# Antibody recognition of the head-to-tail stopper

The target was the head-to-tail stopper.

Target sequence: MNSSMKAKIAAITAAAEAKGIVAGGRVRLTGTERTGTVKRVEYNDIRVIWDEGSRQHPSITATWTGLHRLEPVT

Starting antibody Fv, numbered sequentially along each chain: VH: EVQLVESGAEVKKPGSSVKVSCMASGGTISNYFFSWVRQAPGQGLEWMGGIILSLGIINYAQKFQGRVTITADASTSTVYMELSSLRSEDTAVYYCARGLEIIDGLYYRDNNNVWGQGTTVTVSS VL: QSALTQPASLSGSPGQSITISCSGSSSDDDYVDDVSWYQQHPGKAPKLIIYDVSRRPSGVSDRLSGSKSGTTASLTISGLQAEDEADYYCSSYVYGHILVFGGGTKLTVL

Computed backbone of the complex, before any changes:
């Protein structure tokens, strides 16, 4: 991983932390009741292990998404 | 069931360009990862680039940066790959592949479960 | 030469189990976090057999399983059959939607 990519990862990690979204933390998909646990923050993406699968893919509970689609769960 | 139908075999001269098409028959393209993967004779798989039309994301392998262009036309459910400045080592089978649907901005990054039949491109003088 | 290293070839006898390794480089990146595996028979397009380390797509036999430990992902094929003779590729999706394939393993069933 080059230094430019390390800086971008640090920036999105800082933005996620400012929003209260950290590895191991609980999150909700904005505007829904769907909840999960943050596994990692990488580049422009946040990996979430969801509590339940989607309707279209009931067995798939691990996805990537953007920070703007997540809210912390208190 | 979706099928990815690629355009026919091409024979090209060095220095020219080739544009391969990949039509998603029975499906759509906007909310899916599409990849272009090539395989030279007797060689392994080589990712060239990919597109996620609904997210406005296009990425290329560094080896092909500047020579490859990937585009898509949602109205015809077709993804294209154009490779310029062809050389003999570009002789390969060119595959398109599609992953699982992106739902509510949620996605998987590497699950190409639908593949085209492959397009043979031969570069010779 | 790939950032994901696989043995070039392996062989096994019918009924045996074999394991194909896929190792990330020693860089500070974890290329095996969401590894996929593809099977390719001669003259055919690749087929996805494992994604997200250990998940099988619909229609893939439970004789095929995936796992990882550290920077190494593994594909295990139990109860080897003649149709398992193929080329196998691991892959990982890295930085900003970039995909990398391993060099491939030719599996022979003797």
């Amino acid at each position: 991983m080059n230094s430019s990519m390390k800086a971008k990862i640090a920036a999105i990690t800082a933005a996620a932390e400012a929003k209260g979204i950290v590895a191991g933390g609980r999150v909700r998909l904005t505007g829904t009741e769907r909840t999960g646990t943050v596994k990692r923050v990488e580049y422009n993406d946040i990996r979430v292990i969801w509590d339940e699968g989607s309707r279209q893919h009931p067995s798939i509970t691990a996805t990537w998404t953007g920070l703007h689609r997540l809210e912390p769960v208190t | 069931e979706v099928q990815l139908v690629e355009s026919g075999a091409e024979v090209k001269k060095p220095g020219s360009s080739v544009k391969v098409s990949c039509m998603a028959s029975g499906g759509t393209i906007s909310n899916y990862f599409f990849s272009w993967v090539r395989q030279a004779p007797g060689q392994g798989l080589e990712w060239m680039g990919g597109i996620i039309l609904s997210l406005g994301i296009i990425n290329y392998a560094q080896k092909f940066q500047g020579r490859v262009t990937i585009t898509a036309d949602a109205s015809t459910s077709t993804v294209y790959m154009e490779l310029s400045s062809l050389r003999s080592e570009d002789t390969a089978v060119y595959y398109c592949a599609r992953g699982l649907e992106i739902i509510d901005g949620l996605y998987y990054r590497d699950n190409n479960n639908v593949w085209g039949q492959g397009t043979t491109v031969t570069v010779s003088s | 030469q790939s950032a994901l290293t696989q043995p070039a070839s392996l062989s096994g006898s019918p009924g045996q189990s074999i394991t194909i390794s896929c190792s990330g480089s020693s860089s500070d990146d974890d290329y095996v976090d969401d590894v996929s595996w593809y099977q390719q028979h001669p003259g055919k397009a690749p087929k996805l057999i494992i994604y997200d380390v250990s998940r099988r797509p619909s229609g893939v036999s439970d004789r095929l399983s995936g796992s990882k430990s550290g920077t190494t992902a593994s594909l295990t094929i139990s109860g080897l059959q003649a149709e398992d003779e193929a080329d196998y590729y691991c892959s990982s999706y890295v930085y900003g939607h970039i995909l990398v394939f391993g060099g491939g393993t030719k599996l022979t069933v003797l």

All structures and all shifts in binding described here were computed, and none was checked by experiment.

## CDR-L3 and the edge of the interface

The first step was light-chain Y95R, in CDR-L3, where the tyrosine had rested against target M1 and M5. Computed binding went up, and the variant became the current lead. The arginine lay against target E42, whose negative charge may have offset the nearby positive charge of target R40. Light-chain Y93 also reached target W64, although salt bridges elsewhere were lost.

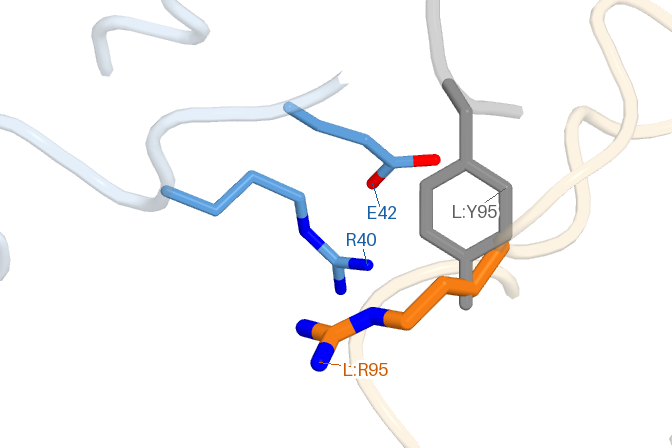
Light-chain Y95R with target R40 and E42, the old binder overlaid on the new pose; old side chains are gray, new ones orange and target residues blue. Throughout, dashed lines are the polar contacts of just the one model drawn; the text follows the consensus of the predictions, so the two can differ.

Next came heavy-chain I57N and E101Q with light-chain Y93L. The heavy-chain residues had only grazed target D45 and H57, respectively, while Y93 had packed against target R40, R47 and W64. Predicted affinity fell. Leucine kept only W64, so losing the ring's contact with the arginines may have contributed.

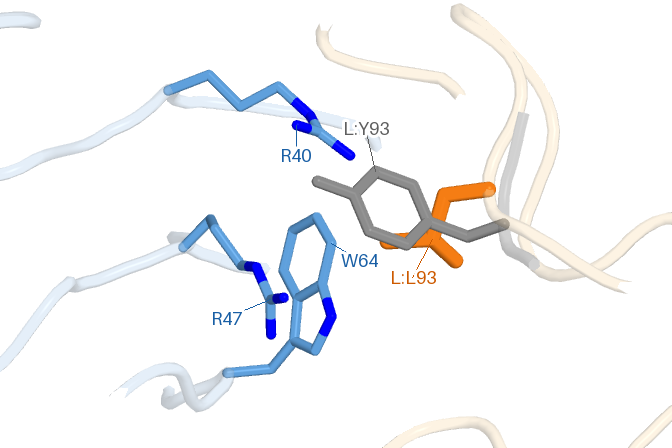
Light-chain Y93L with target R40, R47 and W64.

## CDR-H3 along the target's strands

Heavy-chain D104E and L106I followed, both in CDR-H3. The backbone of D104 had hydrogen-bonded to target R69, and L106 had nestled among target L29, W50, T63 and T65. The result was a large predicted loss, and the complex could not be modelled reliably. Isoleucine branches closer to the backbone than leucine and may have fitted poorly, but either change could have been responsible.

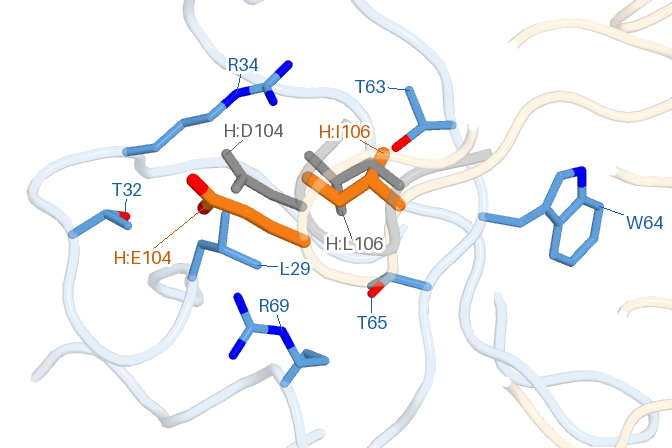
Heavy-chain L106I and D104E near target L29, T63, T65 and R69.

Step four combined heavy-chain D104A, Y107E and R109V. Besides the bond from D104 to target R69, this involved the packing of R109 on target W64 and the contacts of Y107, which lay against target D45, W64 and T65, hydrogen-bonded to D45 and paired backbones with W64. Computed binding dropped sharply, leaving no dependable pose. Glutamate would have placed a negative charge near D45, one of several plausible causes.

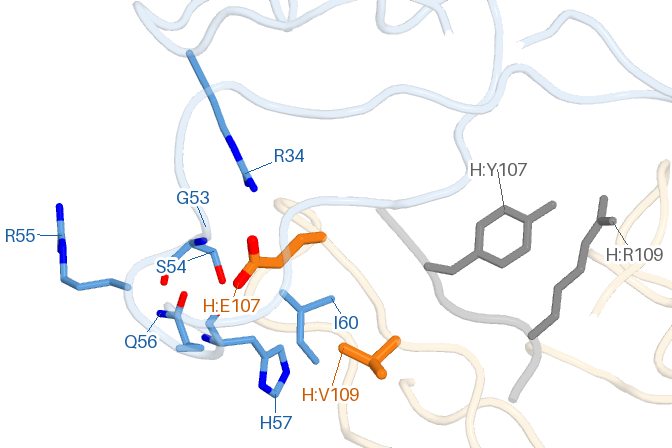
Heavy-chain Y107E and R109V overlaid on the earlier pose, with target R34, Q56, H57 and I60.

Heavy-chain E101K was then paired with light-chain R95Y. E101 had brushed target H57, and R95 had lain against target E42, near R40. Predicted affinity fell steeply, and the binding geometry became uncertain. Because the starting design had formed an interface with Y95, suspicion fell on the charge reversal at 101, though its slight contact offered no explanation.

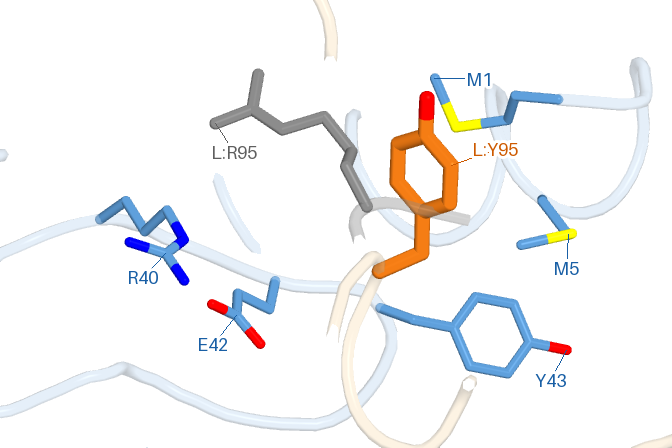
Light-chain R95Y with target M1, M5, R40 and E42.

Heavy-chain L100Q, I103L and L106G altered residues that had packed on target H57, on Q56 and on the patch around W50, respectively. A large predicted loss followed, with no trustworthy placement of the antibody. Glycine would have vacated that patch and loosened the loop, but its effect was not isolated.

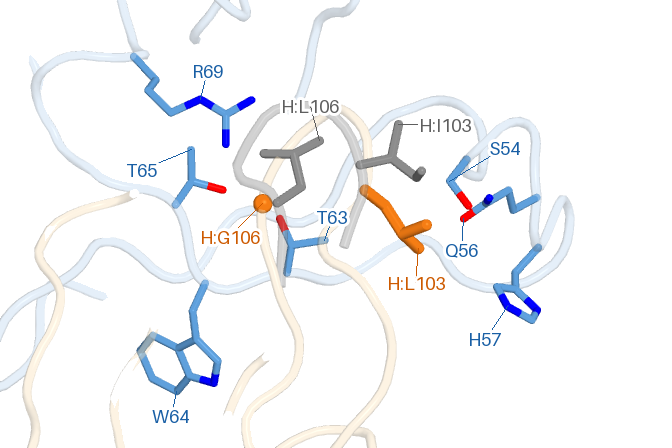
Heavy-chain L106G and I103L near target Q56, H57, T63 and T65.

Heavy-chain R109G was tested alone, at a position that had leaned on target W64. Computed binding went far down, and no reliable pose emerged. The long side chain probably helped cover the tryptophan, and glycine may also have made CDR-H3 too flexible.

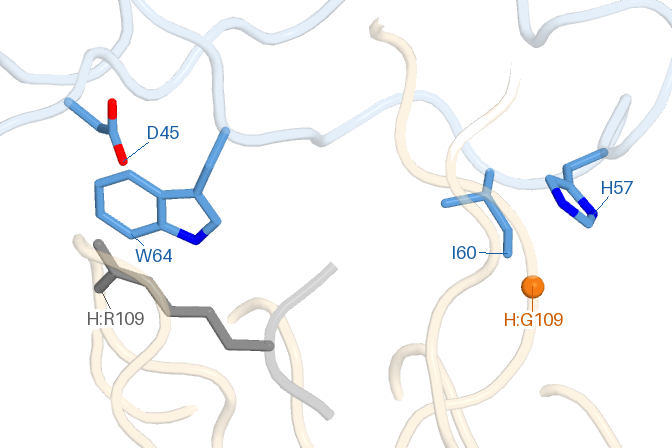
Heavy-chain R109G overlaid on the earlier pose, with target D45, H57, I60 and W64.

Another single change, heavy-chain D104T, replaced the aspartate whose backbone bonded to target R69. Predicted affinity fell sharply, again without a credible complex. A backbone contact does not explain such side-chain sensitivity. Aspartate may have supported the loop's turn or complemented the arginine's charge, which would also fit the losses in variants carrying glutamate or alanine here.

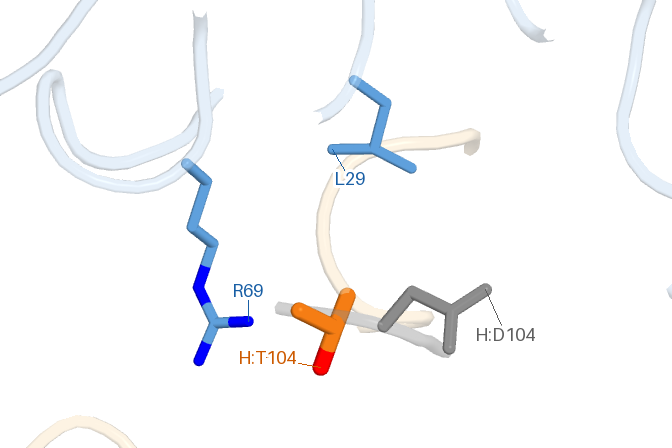
Heavy-chain D104T overlaid on the earlier pose, with target L29 and R69.

## CDR-L1, CDR-L2 and the adjoining heavy chain

Light-chain D28Y changed a CDR-L1 residue that had scarcely reached target R40. Computed binding stayed about level, and the current lead was retained. The tyrosine was just as distant, suggesting that this position contributed little in this pose.

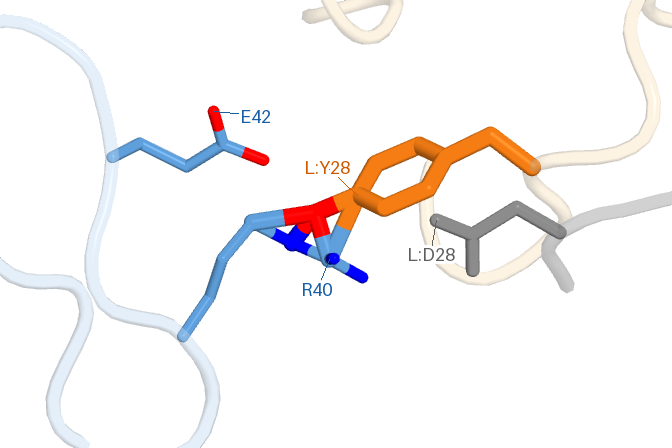
Light-chain D28Y with target R40 and E42.

Step ten joined heavy-chain Y107I to light-chain R55L. Y107 had engaged target D45, W64 and T65, while R55, in CDR-L2, had rested on target S59. This brought a predicted loss. Isoleucine preserved the packing and backbone pairing with W64 but lost D45 and T65, and leucine hardly reached S59. The bond from heavy-chain G105 to target T65 also disappeared. The tyrosine's reach and hydroxyl were probably missed, though the leucine may have shared the blame.

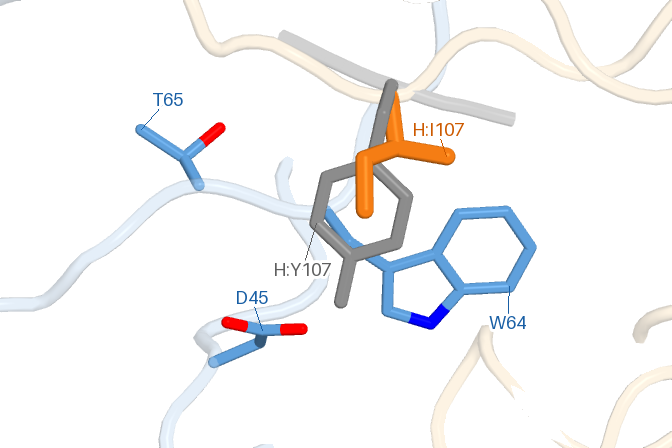
Heavy-chain Y107I with target D45, W64 and T65.

Heavy-chain Y108R was made alongside light-chain D33E. Y108 had packed on target H57, I60 and T63, and D33 had formed a salt bridge with target K39. Predicted affinity rose, and both changes entered the current lead. R108 kept I60 and hydrogen-bonded to the backbone of target A62, despite lying near the like charge of target R47. The longer E33 bridged to target R40 and R47, perhaps easing that repulsion. Neither change could be credited alone.

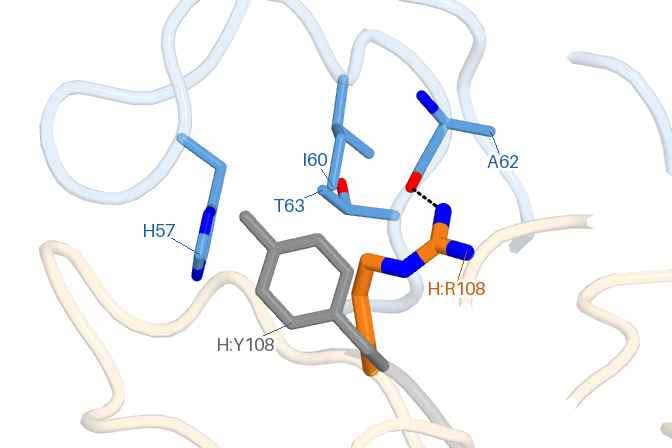
Heavy-chain Y108R with target H57, I60, A62 and T63.

Heavy-chain L100P and light-chain E33D came next. L100 had contacted target H57, and E33 had paired with target R40 and R47. Computed binding went down. Proline packed on target I60 instead, and the shorter aspartate touched target K39 but lost its bridges to the arginines. This was consistent with a need for glutamate's reach, although proline could also have distorted CDR-H3.

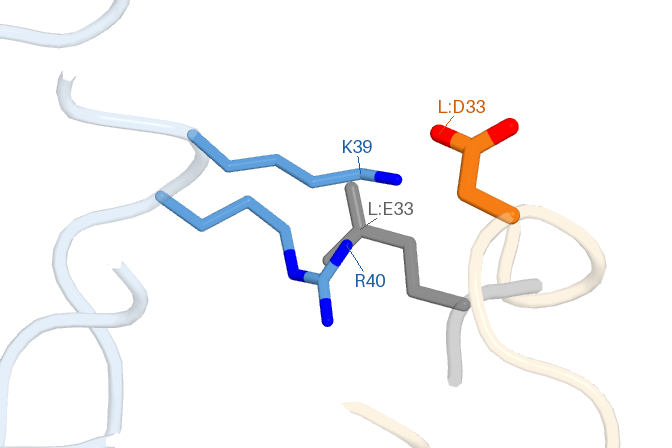
Light-chain E33D with target K39 and R40, the old binder overlaid on the new pose.

In step thirteen, heavy-chain Y107W accompanied light-chain D34Q. Y107 had held target D45 and W64, and D34 had made a salt bridge with target R47. The predicted loss was large, and no pose could be trusted. Tryptophan added bulk and removed the hydroxyl, while glutamine removed a charge, and either might have disrupted the interface.

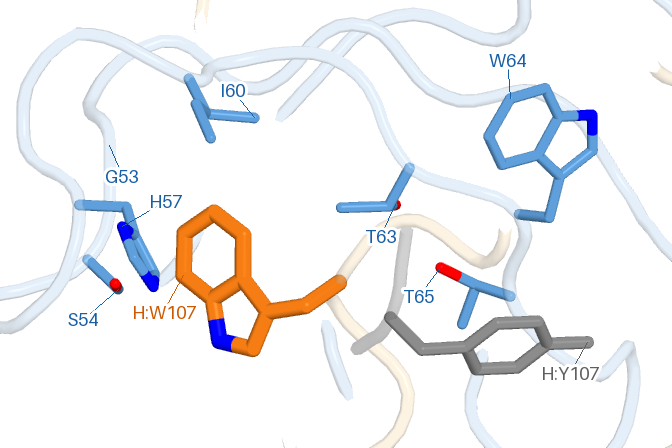
Heavy-chain Y107W near target I60, T63, W64 and T65.

## Around target E42, Y43 and R47

Light-chain G96I and I98L both lay in CDR-L3, where G96 had skimmed target M5 and I98 had packed on target Y43. Predicted affinity fell. I96 gained packing on M5, but L98 had no stable contact, and light-chain R55 lost its hydrogen bonds to target S59. The added packing apparently did not make up for these losses.

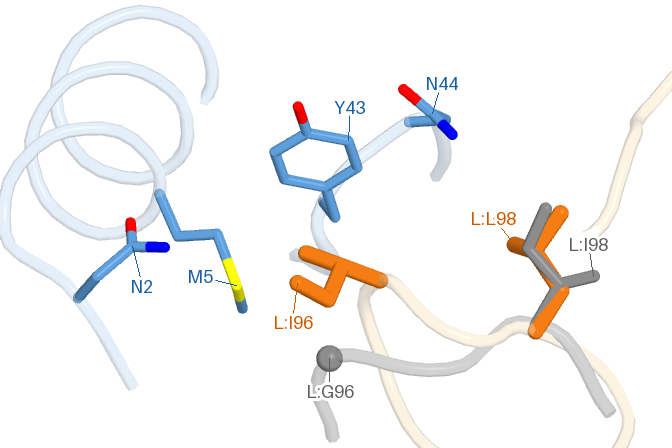
Light-chain G96I and I98L with target M5 and Y43, the old binder overlaid on the new pose.

Heavy-chain N113D was combined with light-chain R55N and Y93D. N113 had made no lasting target contact, R55 had hydrogen-bonded to target S59 and packed on S59 and I60, and Y93 had bonded to target E42 and packed on E42 and W64. This was a predicted gain, and all three changes joined the current lead.

D113 still made no stable contact, N55 kept a bond to S59, and D93 hydrogen-bonded to W64. The backbone of light-chain G96 now bonded to target E42, while heavy-chain D104 lost its bond to target R69. A smaller residue at 93 may have let CDR-L3 settle closer, and added negative charge may have suited the target's arginines. Size alone seemed insufficient, since the earlier variant with leucine there had fared worse.

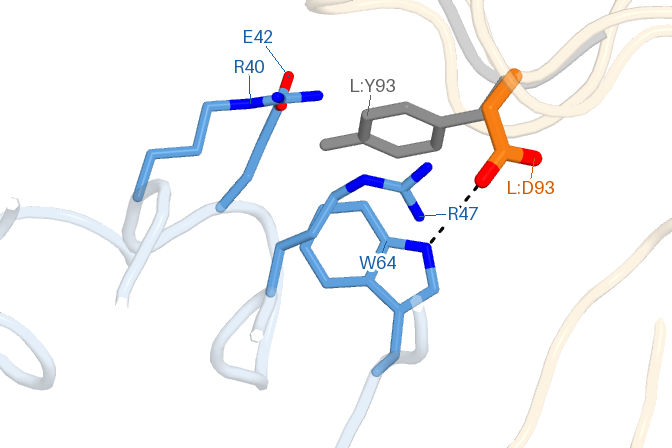
Light-chain Y93D with target R40, E42, R47 and W64.

Heavy-chain R108E reversed the charge of a residue that had sat near target R47, packed on I60 and T63, and bonded to the backbone of A62. Computed binding went down steeply. Glutamate did form a salt bridge with R47, but it gave up the other contacts. Packing and hydrogen-bond donation, which tyrosine and arginine could both supply, apparently mattered more here than matching the nearest charge.

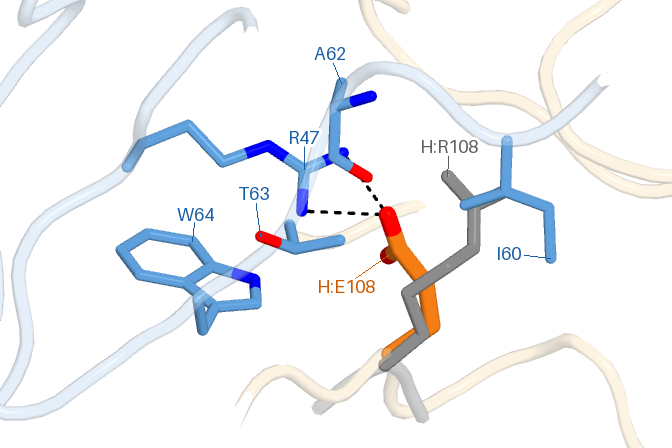
Heavy-chain R108E with target R47, I60, A62 and T63.

Light-chain D30Q, R95H and G96F were introduced together. D30 had packed on target K39 and R40 and formed a salt bridge with R40, R95 had sat near R40, and the G96 backbone had bonded to target E42 and Y43. Predicted affinity fell a long way, with no convincing pose. Phenylalanine may have crowded the closely apposed loop, but the other changes could also have contributed.

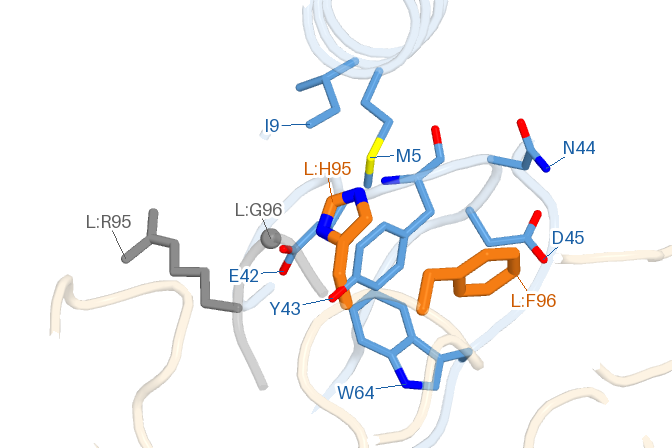
Light-chain G96F and R95H overlaid on the earlier pose, with target M5, E42 and Y43.

## The interface as a whole

The best design came from step fifteen and carried heavy-chain Y108R and N113D with light-chain D33E, R55N, Y93D and Y95R. Its predicted binding was far above that of the start, and its interface was modelled with confidence.

Final sequence: VH: EVQLVESGAEVKKPGSSVKVSCMASGGTISNYFFSWVRQAPGQGLEWMGGIILSLGIINYAQKFQGRVTITADASTSTVYMELSSLRSEDTAVYYCARGLEIIDGLYRRDNNDVWGQGTTVTVSS VL: QSALTQPASLSGSPGQSITISCSGSSSDDDYVEDVSWYQQHPGKAPKLIIYDVSNRPSGVSDRLSGSKSGTTASLTISGLQAEDEADYYCSSDVRGHILVFGGGTKLTVL

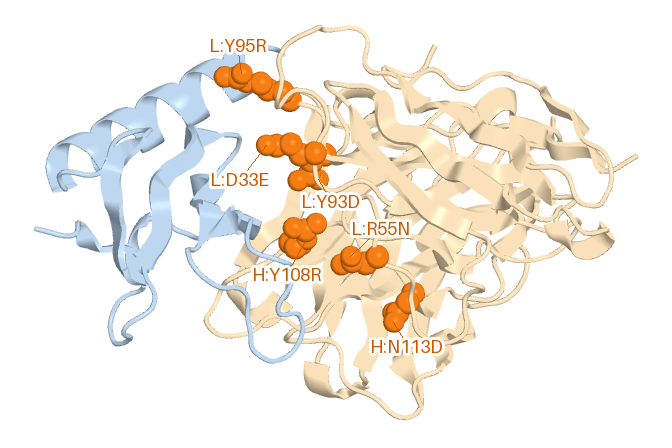
The final complex, with the target pale blue, the binder pale orange and side chains that differ from the start as orange spheres.

The predictions favored a CDR-H3 laid along the target strand from A62 to T65. On the heavy chain, that meant aspartate at 104, leucine at 106 against target L29 and W50, tyrosine at 107 engaging target D45 and W64, a long hydrogen-bond donor at 108, and arginine at 109 over target W64.

On the light chain, they favored acidic residues at 30, 33 and 34 facing target R40 and R47, with small polar residues at 55 and 93 for target S59 and W64. Arginine at 95, glycine at 96 and isoleucine at 98 completed the loop beside target E42 and Y43. Many of these preferences rested on combined changes and remained tentative.

The clearest things to avoid were heavy-chain D104T, R109G and R108E, each a large predicted loss on its own. Variants that replaced heavy-chain L106 or Y107, or put bulk at light-chain 96, also consistently lowered computed binding.